Side-chain replacements in a minibinder against a Flavobacteriaceae thioredoxin

The starting design, an 88-residue minibinder, was modelled with its fifth strand lying along a loop of the target, a thioredoxin from Flavobacteriaceae. All structures and binding effects described here were computed, not measured.

Target sequence: MKKILFILLFTVFTSINGIAQGLTWHTNMDEAFDIAAKEEKPLMLFFTGSDWCGWCIKLQNEVFKTADFKKWAKDNVVLVELDYPKRTPQAQELKTQNYELQRMFNVRGYPTVFFANPQNMAEGKKNLNSLGSTGFVRGGAEKWLAVANNIIKK

Starting design: QLRLRFDGKGVTIIADIRRKDEDLYFNFKVYAEGDFDEDKAFEYFDALERIALRIAKALNLPAILNFAYIDKKTGEPLLLRSKFYDAQ

Here is the predicted structure of the unmutated complex.
Amino acid sequence: MKKILFILLFTVFTSINGIAQGLTWHTNMDEAFDIAAKEEKPLMLFFTGSDWCGWCIKLQNEVFKTADFKKWAKDNVVLVELDYPKRTPQAQELKTQNYELQRMFNVRGYPTVFFANPQNMAEGKKNLNSLGSTGFVRGGAEKWLAVANNIIKK
Amino acid sequence: QLRLRFDGKGVTIIADIRRKDEDLYFNFKVYAEGDFDEDKAFEYFDALERIALRIAKALNLPAILNFAYIDKKTGEPLLLRSKFYDAQ
């Protein structure tokens, strides 16, 4: 009886810890790149305006905050938030990074979501190979994830 | 507060221009017929953006552009984009 109780407590403890682990949205692109390369996952680049963009907030609430998205994202991508706030203070380094990424991907308004594979090049150079993009998709997480999966399977 | 309607061949544009919290809001809805063409949708976006920026500059106010490209037959939003512009 004591051994069975010990096994049950260990199993419950392990399950609780595994389920409780949260989803990480990176803001540093170099850090996210290295993680994505190591884990062999595409990057998901979310170009957003956190304090002014209504369509961005709607996408977050209807898709990115759902359990289905969080489970999918943990297994399939490395998440990067690229914010362009109008009033919220932002460190100059982050502002410069996000502006350069917007230009690199030719972002034409918000929300825009790009998927890209990290590629380490010769002589230590880093490259992002675009797999495609999407934005707001009506129909909630199910519809959005169907579009996202079509993009990243390439 | 200003609301305008423009009708063309296979397209209707609704422009709702208002001021809220010291910002100009340009809410543009383009109701289009035919198959979705993303390049065509962005042509409308770019044209409406140019108009919005001229008005915002004349009034010296920051602006938020909200653009919706909508299937006229079904009412389905096909492309949704927003941009923010500082005064100047």
């Amino acid at each position: 009886m004591k051994k069975i109780l010990f096994i049950l407590l260990f199993t419950v403890f392990t399950s609780i810890n595994g389920i409780a682990q949260g989803l990480t949205w990176h803001t540093n692109m170099d850090e996210a790149f290295d993680i994505a390369a190591k884990e062999e996952k595409p990057l998901m680049l979310f170009f957003t305006g956190s304090d002014w963009c209504g369509w961005c907030i709607k996408l977050q609430n209807e898709v990115f905050k759902t359990a289905d998205f969080k489970k999918w994202a943990k297994d399939n991508v490395v998440l990067v938030e690229l914010d362009y706030p109008k009033r919220t203070p932002q460190a100059q380094e982050l502002k410069t990074q996000n502006y350069e990424l917007q230009r690199m991907f030719n972002v034409r308004g918000y929300p825009t979501v790009f998927f890209a594979n990290p590629q380490n090049m010769a002589e230590g150079k880093k490259n992002l190979n675009s797999l495609g993009s999407t934005g707001f998709v009506r129909g909630g997480a199910e519809k959005w994830l169907a579009v996202a999966n079509n993009i990243i399977k390439k | 507060q200003l609301r305008l309607r423009f009708d063309g061949k296979g397209v209707t544009i609704i422009a709702d221009i208002r001021r809220k919290d010291e910002d100009l809001y340009f809410n543009f809805k383009v109701y289009a017929e035919g198959d979705f063409d993303e390049d065509k949708a962005f042509e409308y976006f770019d044209a409406l953006e140019r108009i919005a920026l001229r008005i915002a500059k004349a009034l010296n106010l920051p602006a938020i552009l909200n653009f919706a490209y909508i299937d006229k037959k079904t009412g389905e939003p096909l492309l949704l984009r927003s941009k923010f512009y500082d005064a100047q």

Binder S82 formed a backbone hydrogen bond with target Y110, while neighbouring side chains rested on the target's W52, W55 and F136. The binder's first helix faced target R108, a binder loop met R138, and binder D23 paired with K86. Each new design was built on the best so far, the incumbent. Replacements always refer to the binder.

The first design, F42L+I64A+K83L, changed a helix residue lying against target R108 and strand residues touching W52 and G109. The predicted outcome was a large loss of binding. L42 had no steady contact, and A64 and L83 only grazed the target. Despite new contacts elsewhere, the smaller side chains at 42 and 64 probably left gaps.

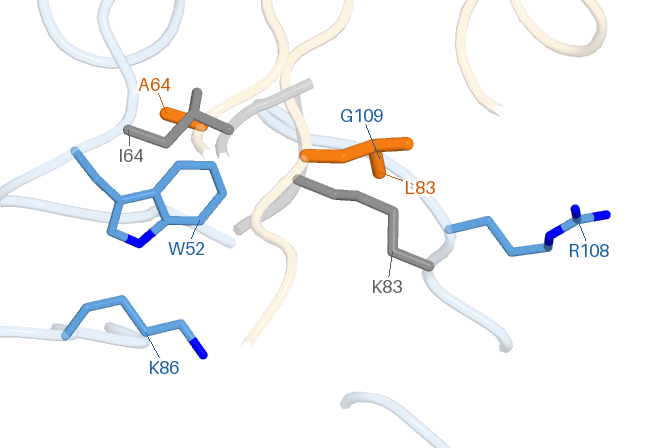
K83L and I64A near target W52, K86, R108 and G109, with old side chains gray, new ones orange and target residues blue. Here and below, any dashes link polar atoms that lie close in one sampled model; only those that persist from model to model count as bonds in the text.

F42Y+I64R+P77A altered binder residues that met R108, W52 and R138, respectively. The modelled grip became far looser, and no reliable pose emerged. An arginine near the target's K86 and R87 might be repelled, but there were no dependable contacts to check.

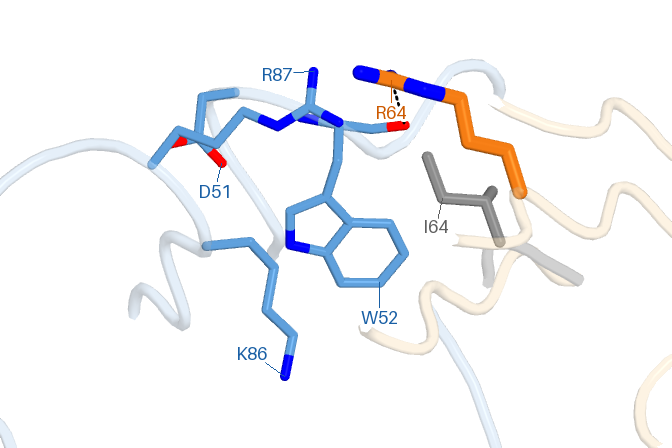
I64R with target D51, W52, K86 and R87.

L80V shortened a fifth-strand side chain resting on target W55 and F136. According to the model, binding was likely about unchanged. Valine reached both rings, suggesting that a smaller hydrophobic residue could serve here. The starting design remained the incumbent.

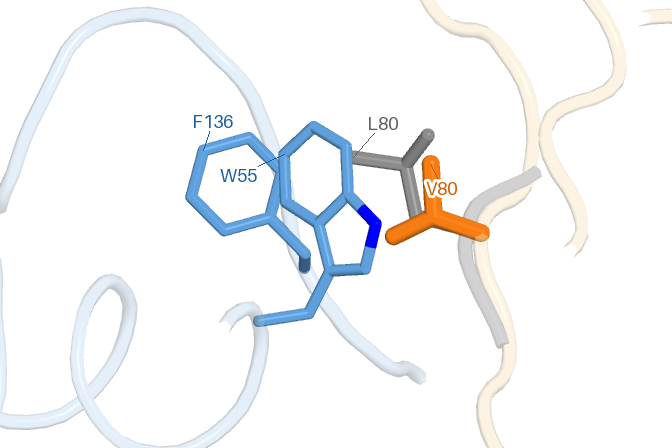
L80V with target W55 and F136.

R81F replaced a fifth-strand arginine that lay against target G109 and Y110 and hydrogen-bonded to T112. The predicted effect was unfavorable. Phenylalanine kept only the G109 contact, and binder S82 stopped packing on W52. A rigid ring without hydrogen-bond donors apparently could not do the arginine's job.

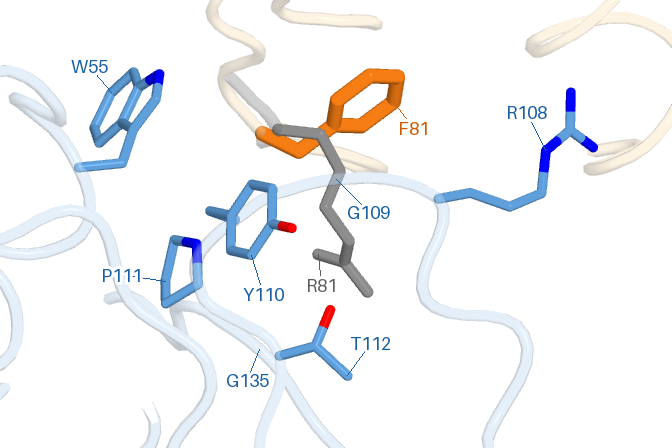
R81F with target W55, R108 through T112, and G135.

P77W changed the loop proline that touched target R138. Predicted engagement stayed about the same. The tryptophan reached W55 as well as R138, but the added contact brought no evident benefit, and it was not kept.

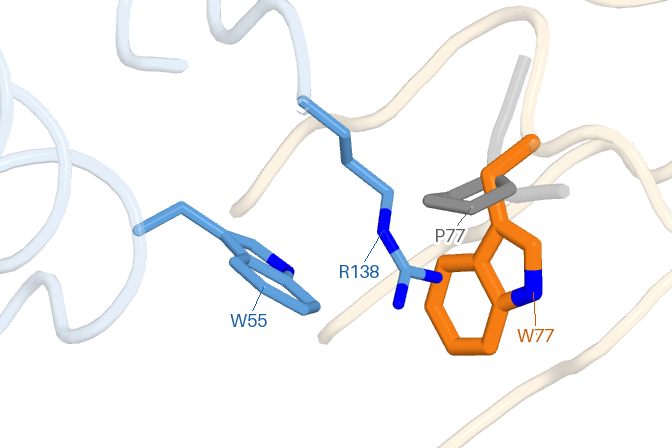
P77W with target W55 and R138.

F42E+L80M+K83L changed the binder's contacts with R108, the W55 and F136 rings, and G109. The binder was expected to hold far more loosely. E42 formed a salt bridge with R108 and M80 retained both rings, but L83 made little contact. Binder R81 lost T112 and sat near the like-charged R108. The new bridge apparently could not offset these disturbances.

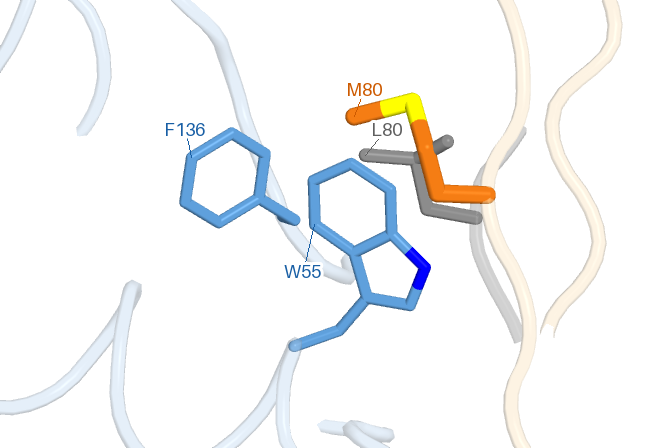
L80M with target W55 and F136.

P77E returned to the proline beside target R138. The model indicated that it likely enhanced binding. Glutamate preserved the packing and added a salt bridge with R138, suggesting that complementary charge offered what tryptophan's bulk had not. This design became the incumbent.

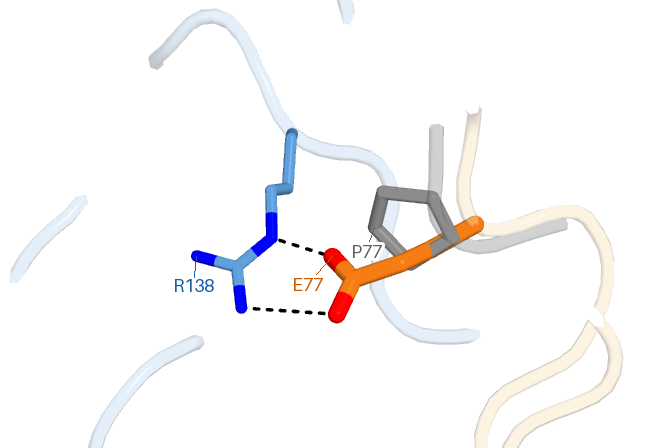
P77E with target R138.

R81L removed the arginine that met target G109, Y110 and T112. Its computed effect on binding was unfavorable. Leucine, like phenylalanine, touched only G109, so the position seemed to need arginine's reach and polar tip.

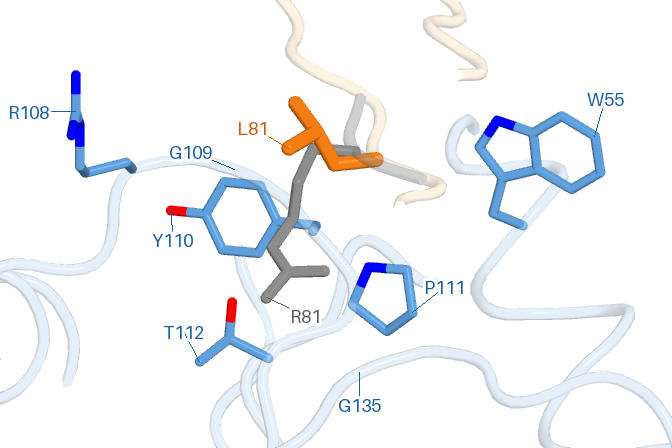
R81L with target W55, R108 through T112, and G135.

F45Y+R81M+S82H changed a helix residue grazing R108, the same arginine, and the serine that touched W52 and paired with Y110. A large loss was predicted, and the model could not place the binder confidently. Histidine may have crowded the backbone pairing, though no contacts were available to confirm this.

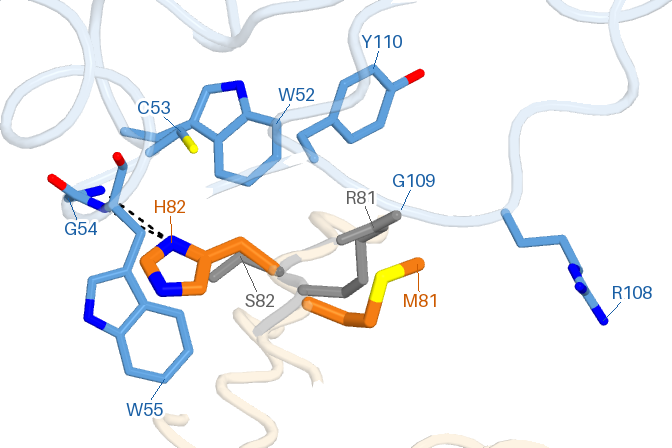
R81M and S82H with target W52 through W55 and R108 through Y110.

D46E+E77V+F84L altered the helix's salt bridge to R108, the loop's bridge to R138, and a fifth-strand ring lying on W52 and K86. The predicted grip was looser than the incumbent's. E46 and L84 kept their partners, whereas V77 hardly reached R138. The missing charge pair was a plausible cause, although it was not isolated.

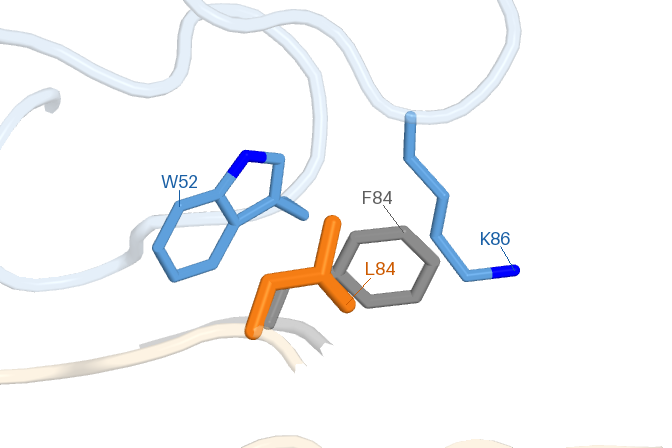
F84L with target W52 and K86.

N66Q lengthened a fourth-strand residue that only brushed target W55. By the model's account, it likely diminished binding. Glutamine brushed G54 and W55, and binder F67 gained a backbone hydrogen bond to W55. These contacts did not explain the decline.

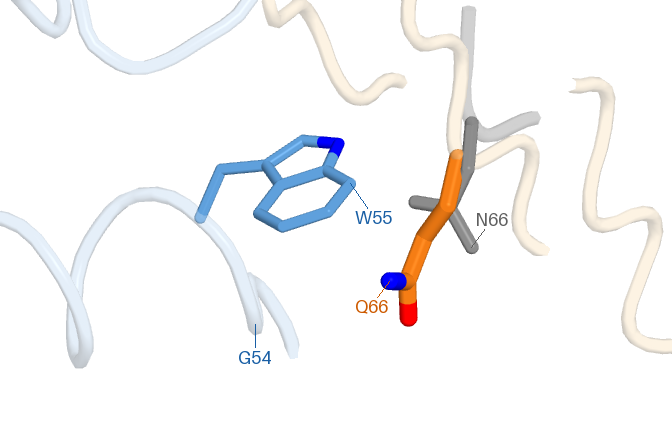
N66Q with target G54 and W55.

D23T+F42H+R81M replaced the third-strand aspartate, now bridging K86 and R87, the ring on R108, and the arginine reaching T112. The predicted effect was strongly unfavorable. T23 had no steady partner, H42 scarcely met R108, and M81 kept only G109. Binder E77 also lost its bridge to R138, so the damage was probably spread across the interface.

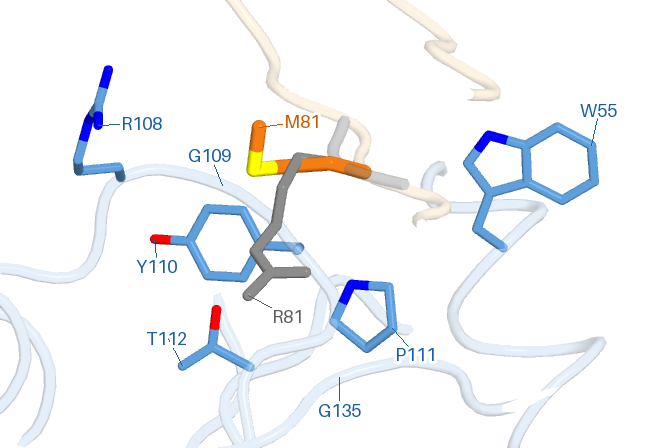
R81M with target W55, R108 through T112, and G135.

F84W enlarged the ring resting on target W52 and K86. The computed outcome was essentially no change. Tryptophan met the same partners, so the site seemed to have room for it without rewarding it. The P77E design remained the incumbent.

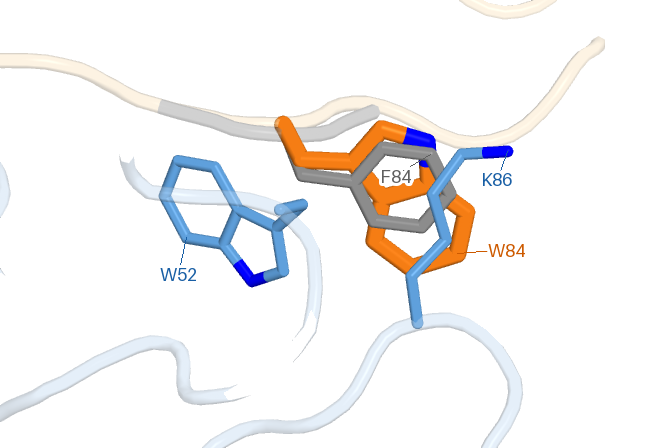
F84W with target W52 and K86.

F42S, made alone, removed the helix ring lying against target R108. The modelled hold became far weaker. Serine made no steady contact, and binder R81 lost its packing on Y110 and its bond to T112. An aromatic face can stack against arginine, and this one probably also helped to position the neighbouring interface.

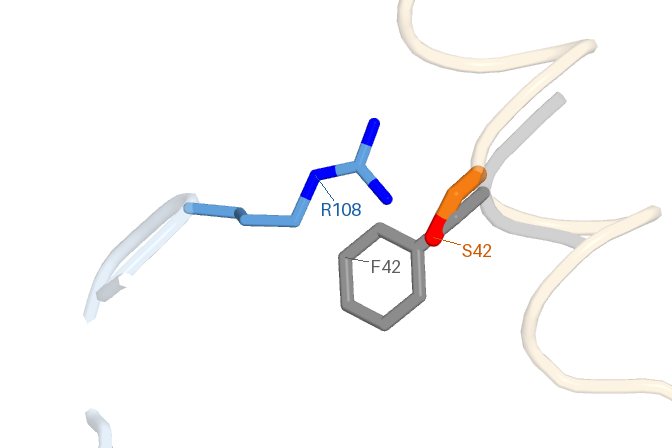
F42S with target R108.

F45Q+E77Q+L80V changed the ring grazing R108, the glutamate paired with R138, and the leucine on W55 and F136. The model suggested that binding likely weakened. Q45 hydrogen-bonded to the backbone of R108 and V80 kept both rings, but Q77 lost R138 and only skimmed W55. Since L80V alone had been neutral, suspicion fell on the lost charge, although F45Q could have contributed.

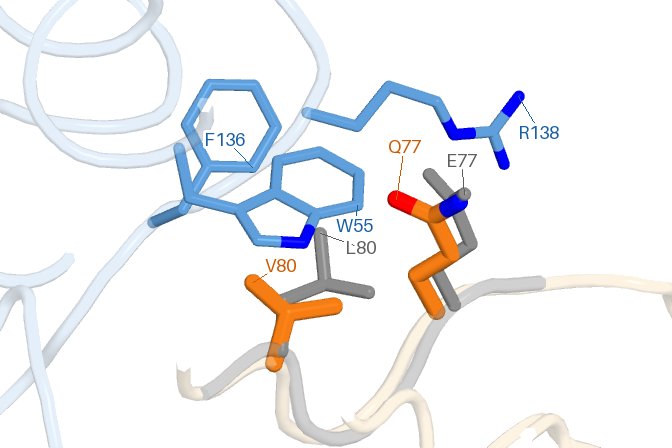
L80V and E77Q with target W55, F136 and R138.

D23E+D39E+F84W lengthened the aspartate bridging K86 and R87, lengthened a helix aspartate with no steady partner, and enlarged the ring on W52 and K86. The predicted effect was favorable, and this design became the incumbent. E23 bridged R87 alone, E39 reached R108 to form a salt bridge, and W84 extended its packing to R87. Binder Y25 gained a hydrogen bond to R87, F67 gained one to W55, and L80 reached R138, while R81 lost T112 and S82 its packing on W52. Because F84W alone had been neutral, the longer acids may have mattered, but no replacement could be credited individually.

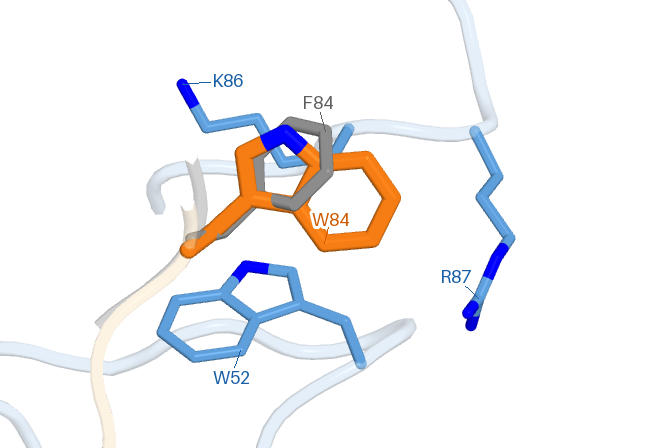
F84W with target W52, K86 and R87.

F42Y+I64V+L80V altered the ring on R108, an isoleucine now only brushing W52 and R87, and the leucine touching W55, F136 and R138. Predicted engagement fell sharply. Y42 still lay on R108, V64 remained peripheral, and V80 kept the rings but not R138. Binder Y25 and W84 both lost R87, while E23 regained K86 and E77 touched W55. Loosening around R87 may have contributed, but these modest shifts did not fully explain so large a drop.

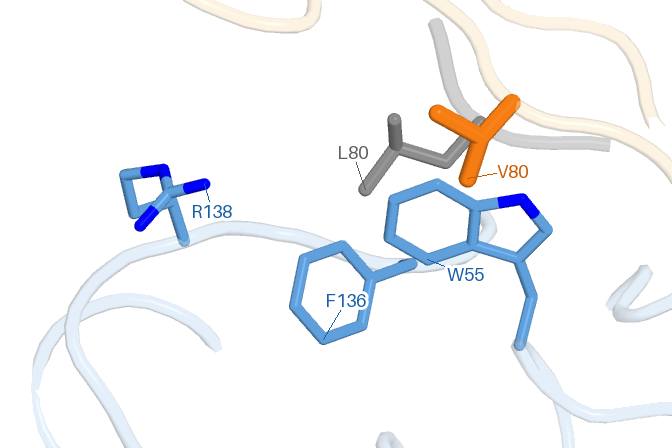
L80V with target W55, F136 and R138.

The best design overall carried D23E+D39E+P77E+F84W. It was predicted to bind far better than the starting design, with a confidently modelled interface.

Final design: QLRLRFDGKGVTIIADIRRKDEELYFNFKVYAEGDFDEEKAFEYFDALERIALRIAKALNLPAILNFAYIDKKTGEELLLRSKWYDAQ

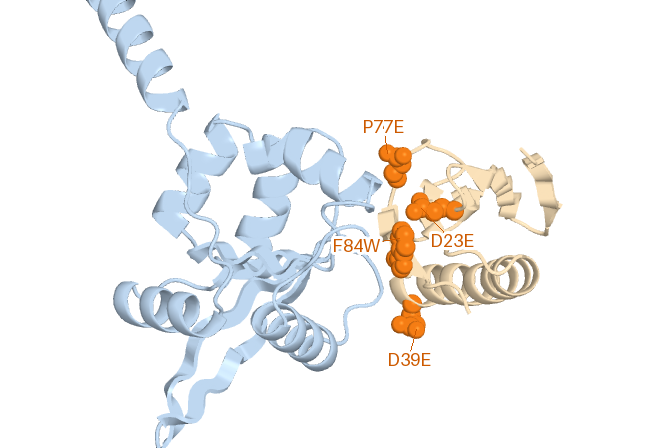
The whole final complex, with the target pale blue, the binder pale orange and side chains that differ from the start as orange spheres.

The predictions favor a binder that pairs a strand with the target's Y110 loop and offers acids to the surrounding arginines. In the final model, binder S82 supplied the backbone pairing, E23 met R87, E39 and D46 met R108, and E77 met R138. Glutamate at 77 was the only gain traced to a single replacement.

The predictions also favor phenylalanine at binder position 42, against target R108, and arginine at 81, which finally lay along G109 and Y110 and hydrogen-bonded to the backbone of P111. Position 80 suited a hydrophobic side chain over W55 and F136, and position 84 accepted either phenylalanine or tryptophan over W52 and K86. The changes to avoid are removing the ring at 42, making 81 hydrophobic, lengthening N66 to glutamine and giving up the charge at 77. Every design that altered F42 fared far worse in the model, even with tyrosine, although only serine was tested alone.